The starting design is a 68-residue, three-helix minibinder modelled against an HTH merR-type domain-containing protein from Lactobacillaceae. All the structures and binding outcomes here are computed, with none measured in the lab.

Target sequence: MTNINPFSILKNVALGSTQVAHAAGVTSRQLRYWETQGYIKSLPEMVSNTRQYNLATVIKVMAIKQGLDSGLSLSGAVEAAKNIRDQSNYIGRFISETYQGYQQNNDGTVTLDFGSVKDHPEEKVTGVIGNKDSYFKITK

Starting binder: SEDEFDLLIELYNLVANLFGKPPDPEEYEKAREKAKKMFEKLMKLLKDSGEYEALEIIKDFYDELFNN

The two are predicted to dock like this:
Amino acid sequence: MTNINPFSILKNVALGSTQVAHAAGVTSRQLRYWETQGYIKSLPEMVSNTRQYNLATVIKVMAIKQGLDSGLSLSGAVEAAKNIRDQSNYIGRFISETYQGYQQNNDGTVTLDFGSVKDHPEEKVTGVIGNKDSYFKITK
Amino acid sequence: SEDEFDLLIELYNLVANLFGKPPDPEEYEKAREKAKKMFEKLMKLLKDSGEYEALEIIKDFYDELFNN
């Protein structure tokens, strides 16, 4: 038995190109050009005569537009959006894979548990948010 | 599941950090306001397209990010 989850709702969203263009403040002609250049991709929709985009692509369109408004060239705006997503994804993935919890200490500091050093299970990586600074330490 | 909210966090980070890490509080607040406006445009688009289930999910995420 399968359960419906919020991710399947979000990933199945399909939005028409005219509505996406209007919401993002771009033209449908710009979206077609960006697709021709390989910067974005529309959904393969054989039943509909309208071009559609998934939610992730809509966010990418909005990010590219923001870069253009900031004075970047189109290729620069596309690269900036990709670099930000890649950096945020790597940091988020690393934290989600290593972070195990936190503890508030009586002196007002916070200890973060990041698990063990690779191949050294006796050495635990601990983050500390202290009163003056934040740092990592190894504990046993 | 936690994986579904990871997608939403990545989308927020993409919007909030379009051009790198802001170096000071004023630039951070400007970037945050831009991200807030982008999410509001996204929620309006979902509403106008009849995507009400997706709208409610994004709205909950918006409230966590900007009203808490």

The interface is mostly hydrophobic. On the binder's first helix, Glu4 and Leu7 rest against target Phe7, while Leu11 and Leu14 meet target Ile59. The second helix covers target Leu15, Ala23, Leu55, Met62 and Gln66, and the third lays Ile57 and Ile58 on target Leu10. Binder Glu10 adds a salt bridge to target Arg85.

The first mutant is S49L, at a second-helix serine that hydrogen-bonds to target Gln19. This variant is predicted to bind the target far worse, and no reliable binding mode emerges. Leucine cannot make that hydrogen bond and may be too bulky for the spot.

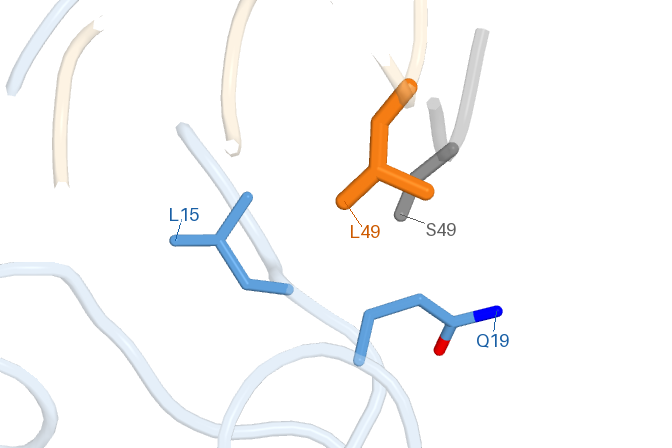
S49L beside target Leu15 and Gln19, with the old side chain gray, the new one orange and the target's residues blue. These views use one predicted model apiece and draw its polar contacts as dashes; only those that persist from model to model count as bonds in the text.

E4D/K41N shortens two side chains: binder Glu4 lies against target Phe7, and Lys41 grazes target Ala23 and Met62. Here predicted binding improves, making this the current lead. Asp4 and Asn41 keep the same partners, and binder Glu10 now also packs against target Arg85. So small a change in contacts does little to explain the gain.

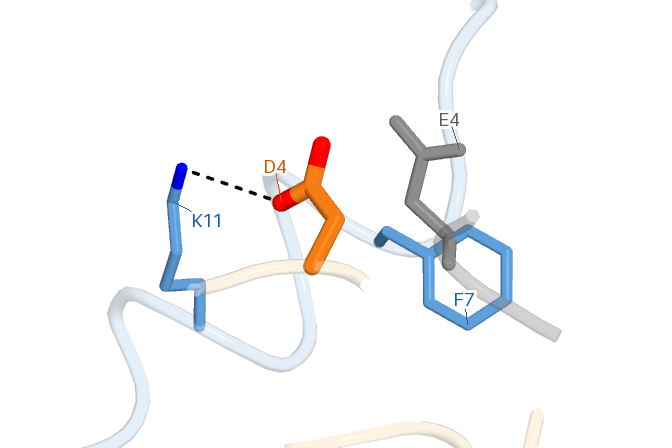
E4D near target Phe7 and Lys11, with the old binder laid onto the new pose.

In I9S/L11F/K21I, binder Ile9 starts out against target Ser88 and Asn89, Leu11 brushes target Leu10 and Ile59, and the loop residue Lys21 has no stable partner. Introducing these mutations lowers predicted affinity. Phe11 packs on target Leu10, Leu55 and Ile59, but Ser9 only skims target Arg85 and Ser88, and Ile21 stays unengaged. The loss at position 9 may outweigh the added aromatic contact.

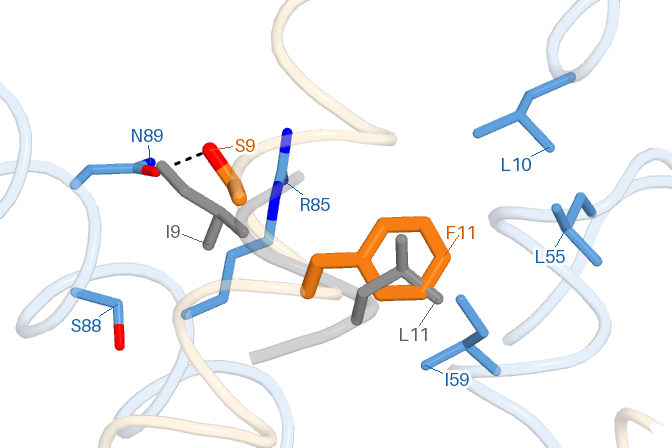
L11F and I9S with target Leu10, Leu55, Ile59, Arg85, Ser88 and Asn89.

I9E/A16R/E51Q changes that same isoleucine, along with Ala16, which touches target Ile84, and Glu51, which touches target Val13. The predicted direction for binding is downward. Gln51 holds its contact, but Glu9 and Arg16 lose theirs, and binder Glu10 and Asn13 stop packing on target Arg85. Charged side chains seem to be poor substitutes for nonpolar ones along this stretch.

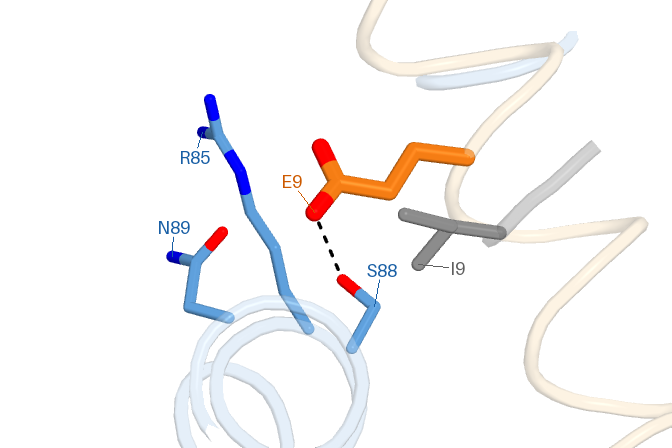
I9E near target Arg85, Ser88 and Asn89.

E10F replaces the glutamate that lies against target Ala56 and Arg85 and forms the salt bridge. With this mutation, computed affinity climbs, and it joins the current lead. Phe10 settles among target Ile59, Ile84 and Arg85. The binder shifts too, letting its Asp4 hydrogen-bond to the backbone of target Ile9 and Leu10. Burying a ring between two isoleucines is probably worth more than the ion pair was.

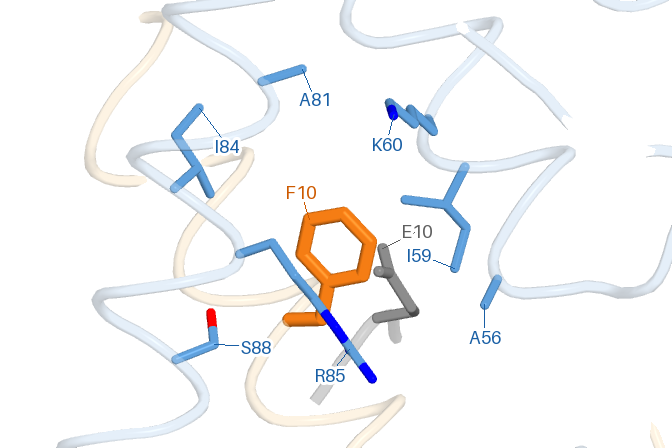
E10F among target Ala56, Ile59, Lys60, Ile84, Arg85 and Ser88.

E2Y/D6L/L18M alters two acidic residues with no lasting target contact, plus Leu18, which sits on target Ala63, Gln66 and Ile84. The predicted effect is much stronger binding, and all three enter the current lead. Tyr2 reaches target Ser96, Leu6 covers target Gly92, and Met18 keeps only Gln66. Binder Ser1 also gains a hydrogen bond to target Ser8. Extra packing at the start of the first helix is a plausible cause, though no single mutation can be credited.

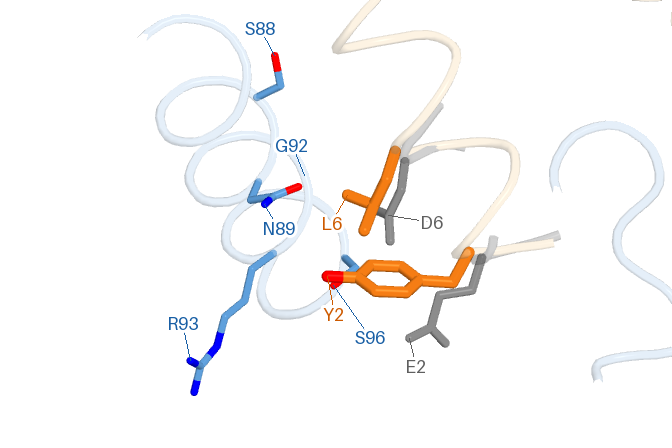
E2Y and D6L alongside target Ser88, Asn89, Gly92, Arg93 and Ser96.

F5I/N68Q involves binder Phe5, which rests on target Gly92 and Ile95, and the terminal Asn68, which has no steady partner. The variant is predicted to bind far worse. Neither new residue holds a contact, and binder Ser1 and Asp3 let go of target Ser8 and Lys11. The shorter, branched isoleucine probably cannot reach what the ring did.

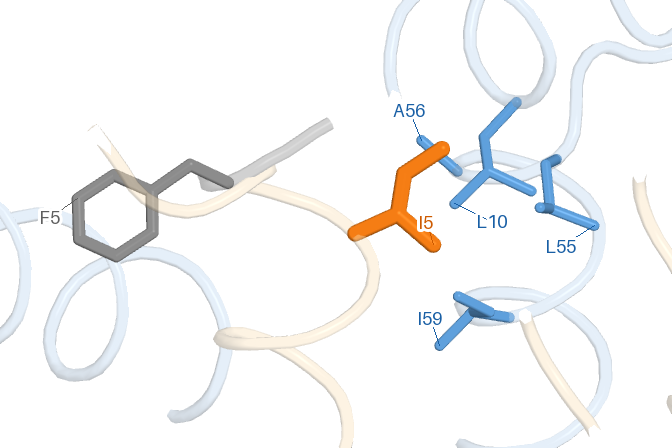
F5I with target Leu10, Leu55, Ala56 and Ile59, the old binder laid onto the new pose.

I57F changes a third-helix residue lying across target Ile9 and Leu10. On its own, it makes predicted binding suffer. Phe57 keeps only Leu10, and binder Ser1, Tyr2 and Asp4 each lose a contact. The ring may fit this patch less snugly and nudge the rest of the binder.

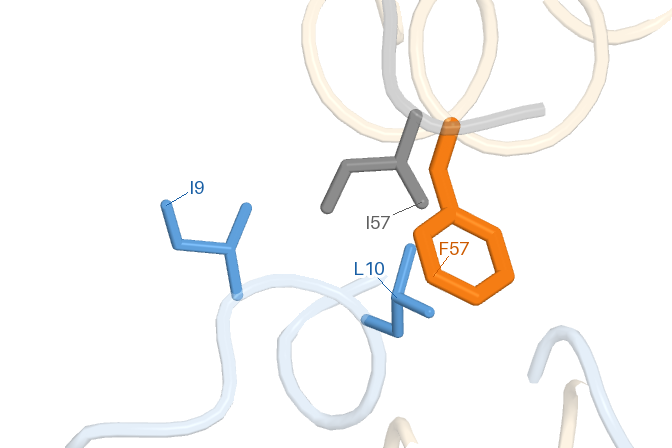
I57F beside target Ile9 and Leu10.

D3E/A16M/I57F combines that swap with changes at Asp3, salt-bridged to target Lys11, and Ala16, now clear of the target. Introducing them lowers the expected affinity. Phe57 touches both target Ile9 and Leu10 this time, Met16 finds no partner, and Glu3 stays against Lys11 without the salt bridge. Losing that ion pair may contribute, although I57F alone is already unfavorable in this lead.

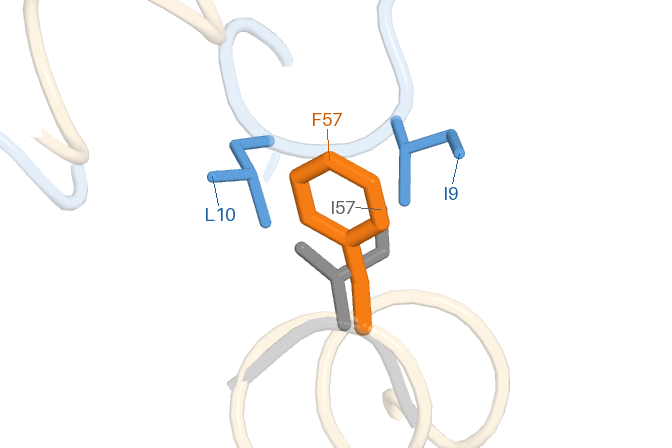
I57F, from D3E/A16M/I57F, with target Ile9 and Leu10.

F5I/P22A/I57F changes Phe5 (on target Gly92 and Ile95), Ile57 (on target Ile9 and Leu10) and a loop proline with no regular contact. The computed trend in binding is downward. None of the three replacements engages the target steadily. Two hydrophobic anchors are gone, and new contacts, such as binder Phe10 with target Ser88, apparently fail to compensate.

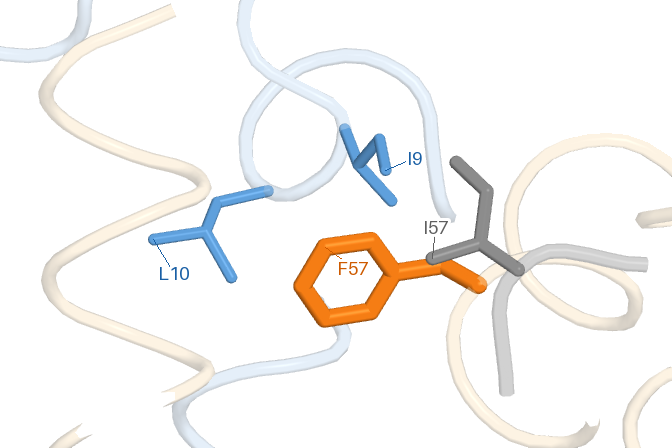
I57F, from F5I/P22A/I57F, near target Ile9 and Leu10.

In L11A/Y12R/I57F, the Ile57 swap comes with changes at Leu11, which just grazes target Ile59, and Tyr12, which has no stable target partner. Where these are made, predicted affinity drops sharply. The binder repositions, Phe57 retains only target Leu10, and Ala11 and Arg12 engage no more than their predecessors. Those two positions may help support the binder's own fold.

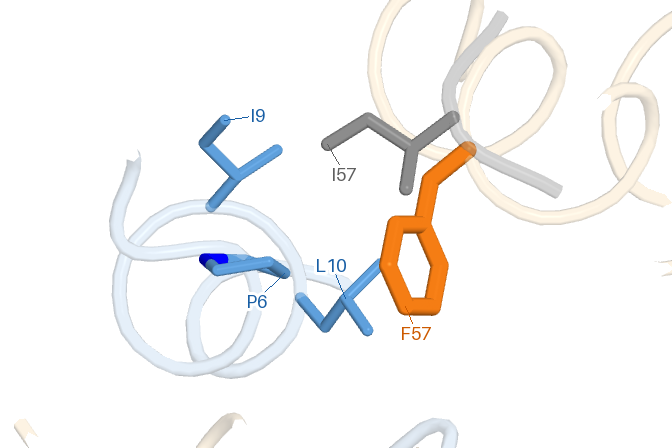
I57F, from L11A/Y12R/I57F, with target Pro6, Ile9 and Leu10.

F5I/L11A pairs the change at Phe5, on target Gly92 and Ile95, with the one at Leu11, at the edge of target Ile59. Binding is predicted to get much weaker. The pose moves, putting Ile5 on target Leu10 and Ala11 on target Ser88. Shrinking both side chains seems to unseat the first helix.

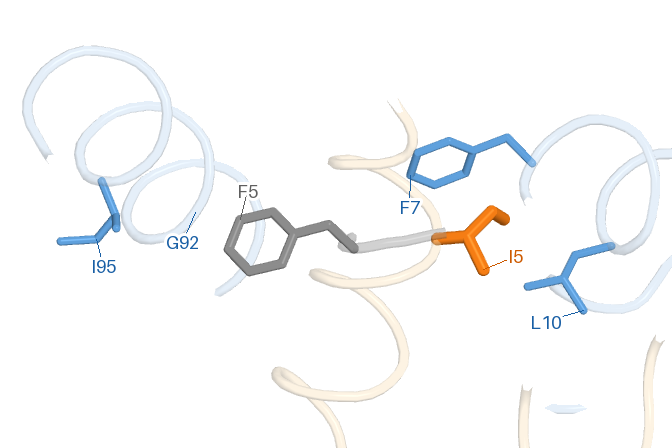
F5I with target Phe7, Leu10, Gly92 and Ile95.

D3H/M38E replaces Asp3, the salt-bridge partner of target Lys11, and Met38, which packs on target Met62. This variant is predicted to bind far worse. His3 only brushes target Phe7, and Glu38 hardly reaches Met62. Either the lost ion pair or a charge placed against a hydrophobic patch could be responsible.

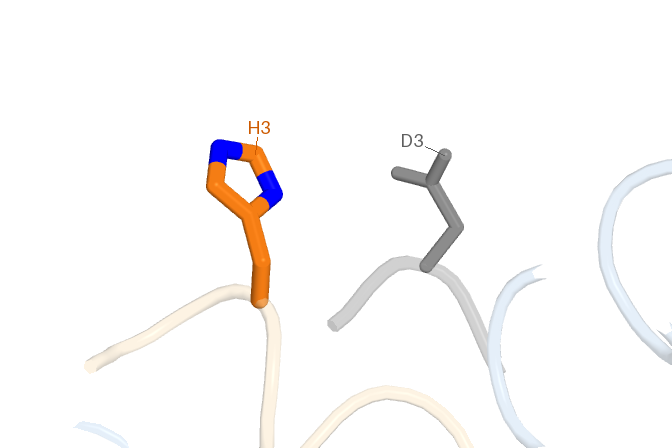
D3H, with the old binder laid onto the new pose and no target residue close enough to draw.

Y2E/L7P/L55A changes Tyr2, on target Ser96, Leu7, on target Leu10, Lys11 and Ala56, and the binder's own Leu55, which has no steady target contact. Predicted binding improves, so this becomes the current lead. Glu2 and Ala55 are unengaged, while Pro7 fits against target Leu10 and Leu55. Binder Asp4 takes over the salt bridge to target Lys11 from Asp3, hydrogen-bonds to target Asn5 and packs on target Phe7. Proline usually disrupts helices, but this close to the start it may reshape the end favorably. Tyr2 is evidently dispensable in this combination.

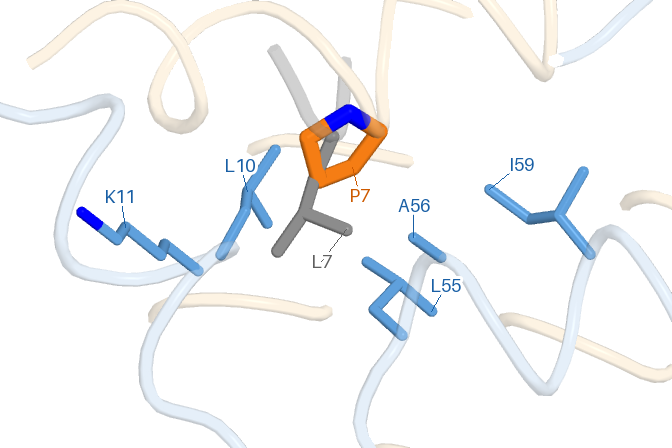
L7P among target Leu10, Lys11, Leu55, Ala56 and Ile59.

L11A/N17Y/I57F acts on Leu11, still skimming target Ile59, Asn17, on target Ile84, and Ile57, on target Ile9 and Leu10. Introducing these greatly lowers computed affinity. Ala11 and Tyr17 keep the old partners and Phe57 adds target Pro6 and Phe7, but binder Leu8 and Ile58 both leave target Leu10. Poorer coverage of that leucine may be part of the cost.

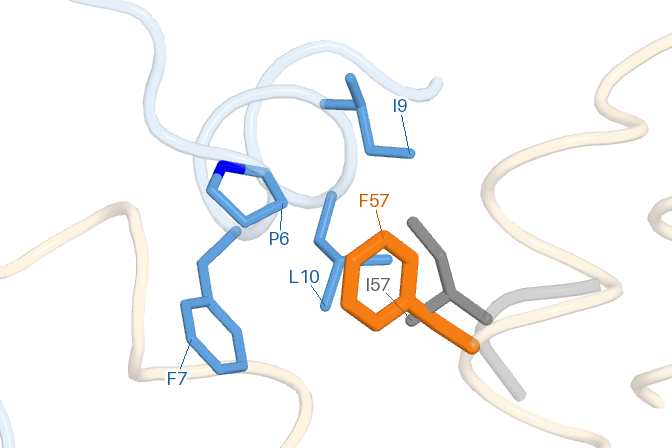
I57F, from L11A/N17Y/I57F, with target Pro6, Phe7, Ile9 and Leu10.

E2Q/L14T/L46Q changes the unengaged Glu2 and two leucines, Leu14 on target Met62 and Ala63 and Leu46 on target Leu15. The predicted direction is steeply downward, with no dependable pose to inspect. Making two hydrophobic contact residues polar is the likeliest cause.

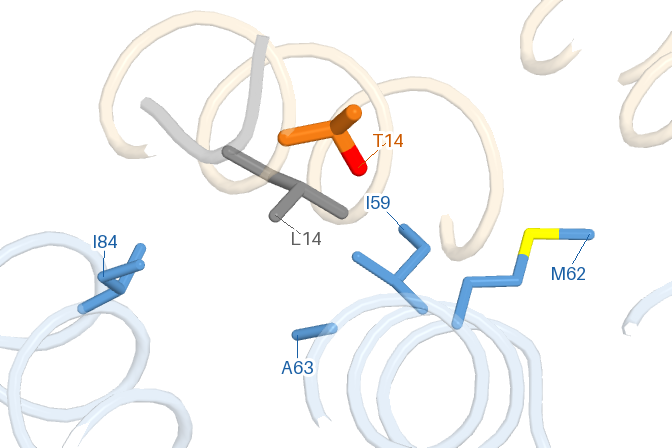
L14T near target Ile59, Met62, Ala63 and Ile84, with the variant laid onto the earlier design's pose.

N17Y/I57F again changes the residues on target Ile84 and on target Ile9 and Leu10, this time leaving binder Leu11 alone. Predicted affinity is roughly preserved, and the current lead stays. Tyr17 adds target Gln66, while Phe57 sits on target Phe7 and Leu10. Since L11A is the only difference from the triple mutant predicted to bind far worse, Leu11 matters more than its slight contact suggests, perhaps by bracing the helices.

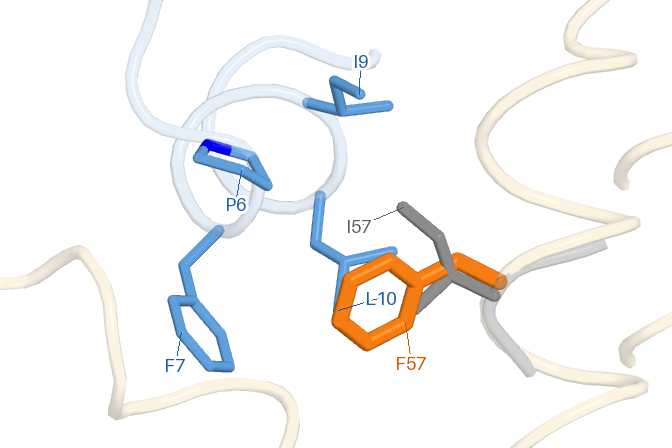
I57F, from N17Y/I57F, with target Pro6, Phe7, Ile9 and Leu10.

L14A trims the leucine resting on target Met62 and Ala63. The computed effect is far weaker binding. Ala14 no longer reaches the target, and binder Asn41 comes off target Ala23. A methyl group presumably leaves a gap that the leucine filled.

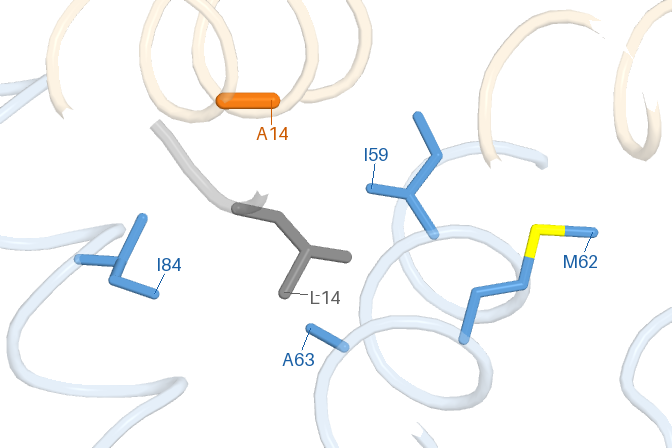
L14A with target Ile59, Met62, Ala63 and Ile84.

The best design overall carries E4D/D6L/L7P/E10F/L18M/K41N/L55A, with position 2 back to its original glutamate. It is predicted to bind far better than the start, through a confidently modelled interface.

Final binder: SEDDFLPLIFLYNLVANMFGKPPDPEEYEKAREKAKKMFENLMKLLKDSGEYEAAEIIKDFYDELFNN

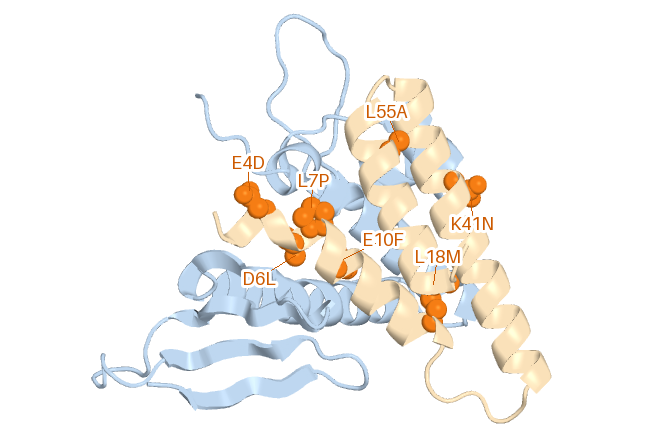
The whole final complex, with the target pale blue, the binder pale orange and the side chains that differ from the start as orange spheres.

For this target, the predictions favor a broad hydrophobic face led by the first helix. They favor aromatic rings at binder position 10, against target Ile59, Ile84 and Arg85, and at position 5, against target Phe7 and Ile95. Leucines suit position 14, on target Met62 and Ala63, and the supporting position 11, while nonpolar residues at 6 and 9 cover the area around target Ser88. On the other helices, the best model keeps Met38 on target Met62, Leu45 and Leu46 on target Leu15, and Ile57 and Ile58 on target Leu10. Among polar contacts, an aspartate near the binder's N-terminus pairs well with target Lys11.

The predictions argue against alanine at 11 or 14 and leucine in place of Ser49. Judging from combined mutants, they also disfavor isoleucine at 5 and polar or charged residues at 9, 38 or 46. Phenylalanine at 57 brings no predicted gain in any combination tried.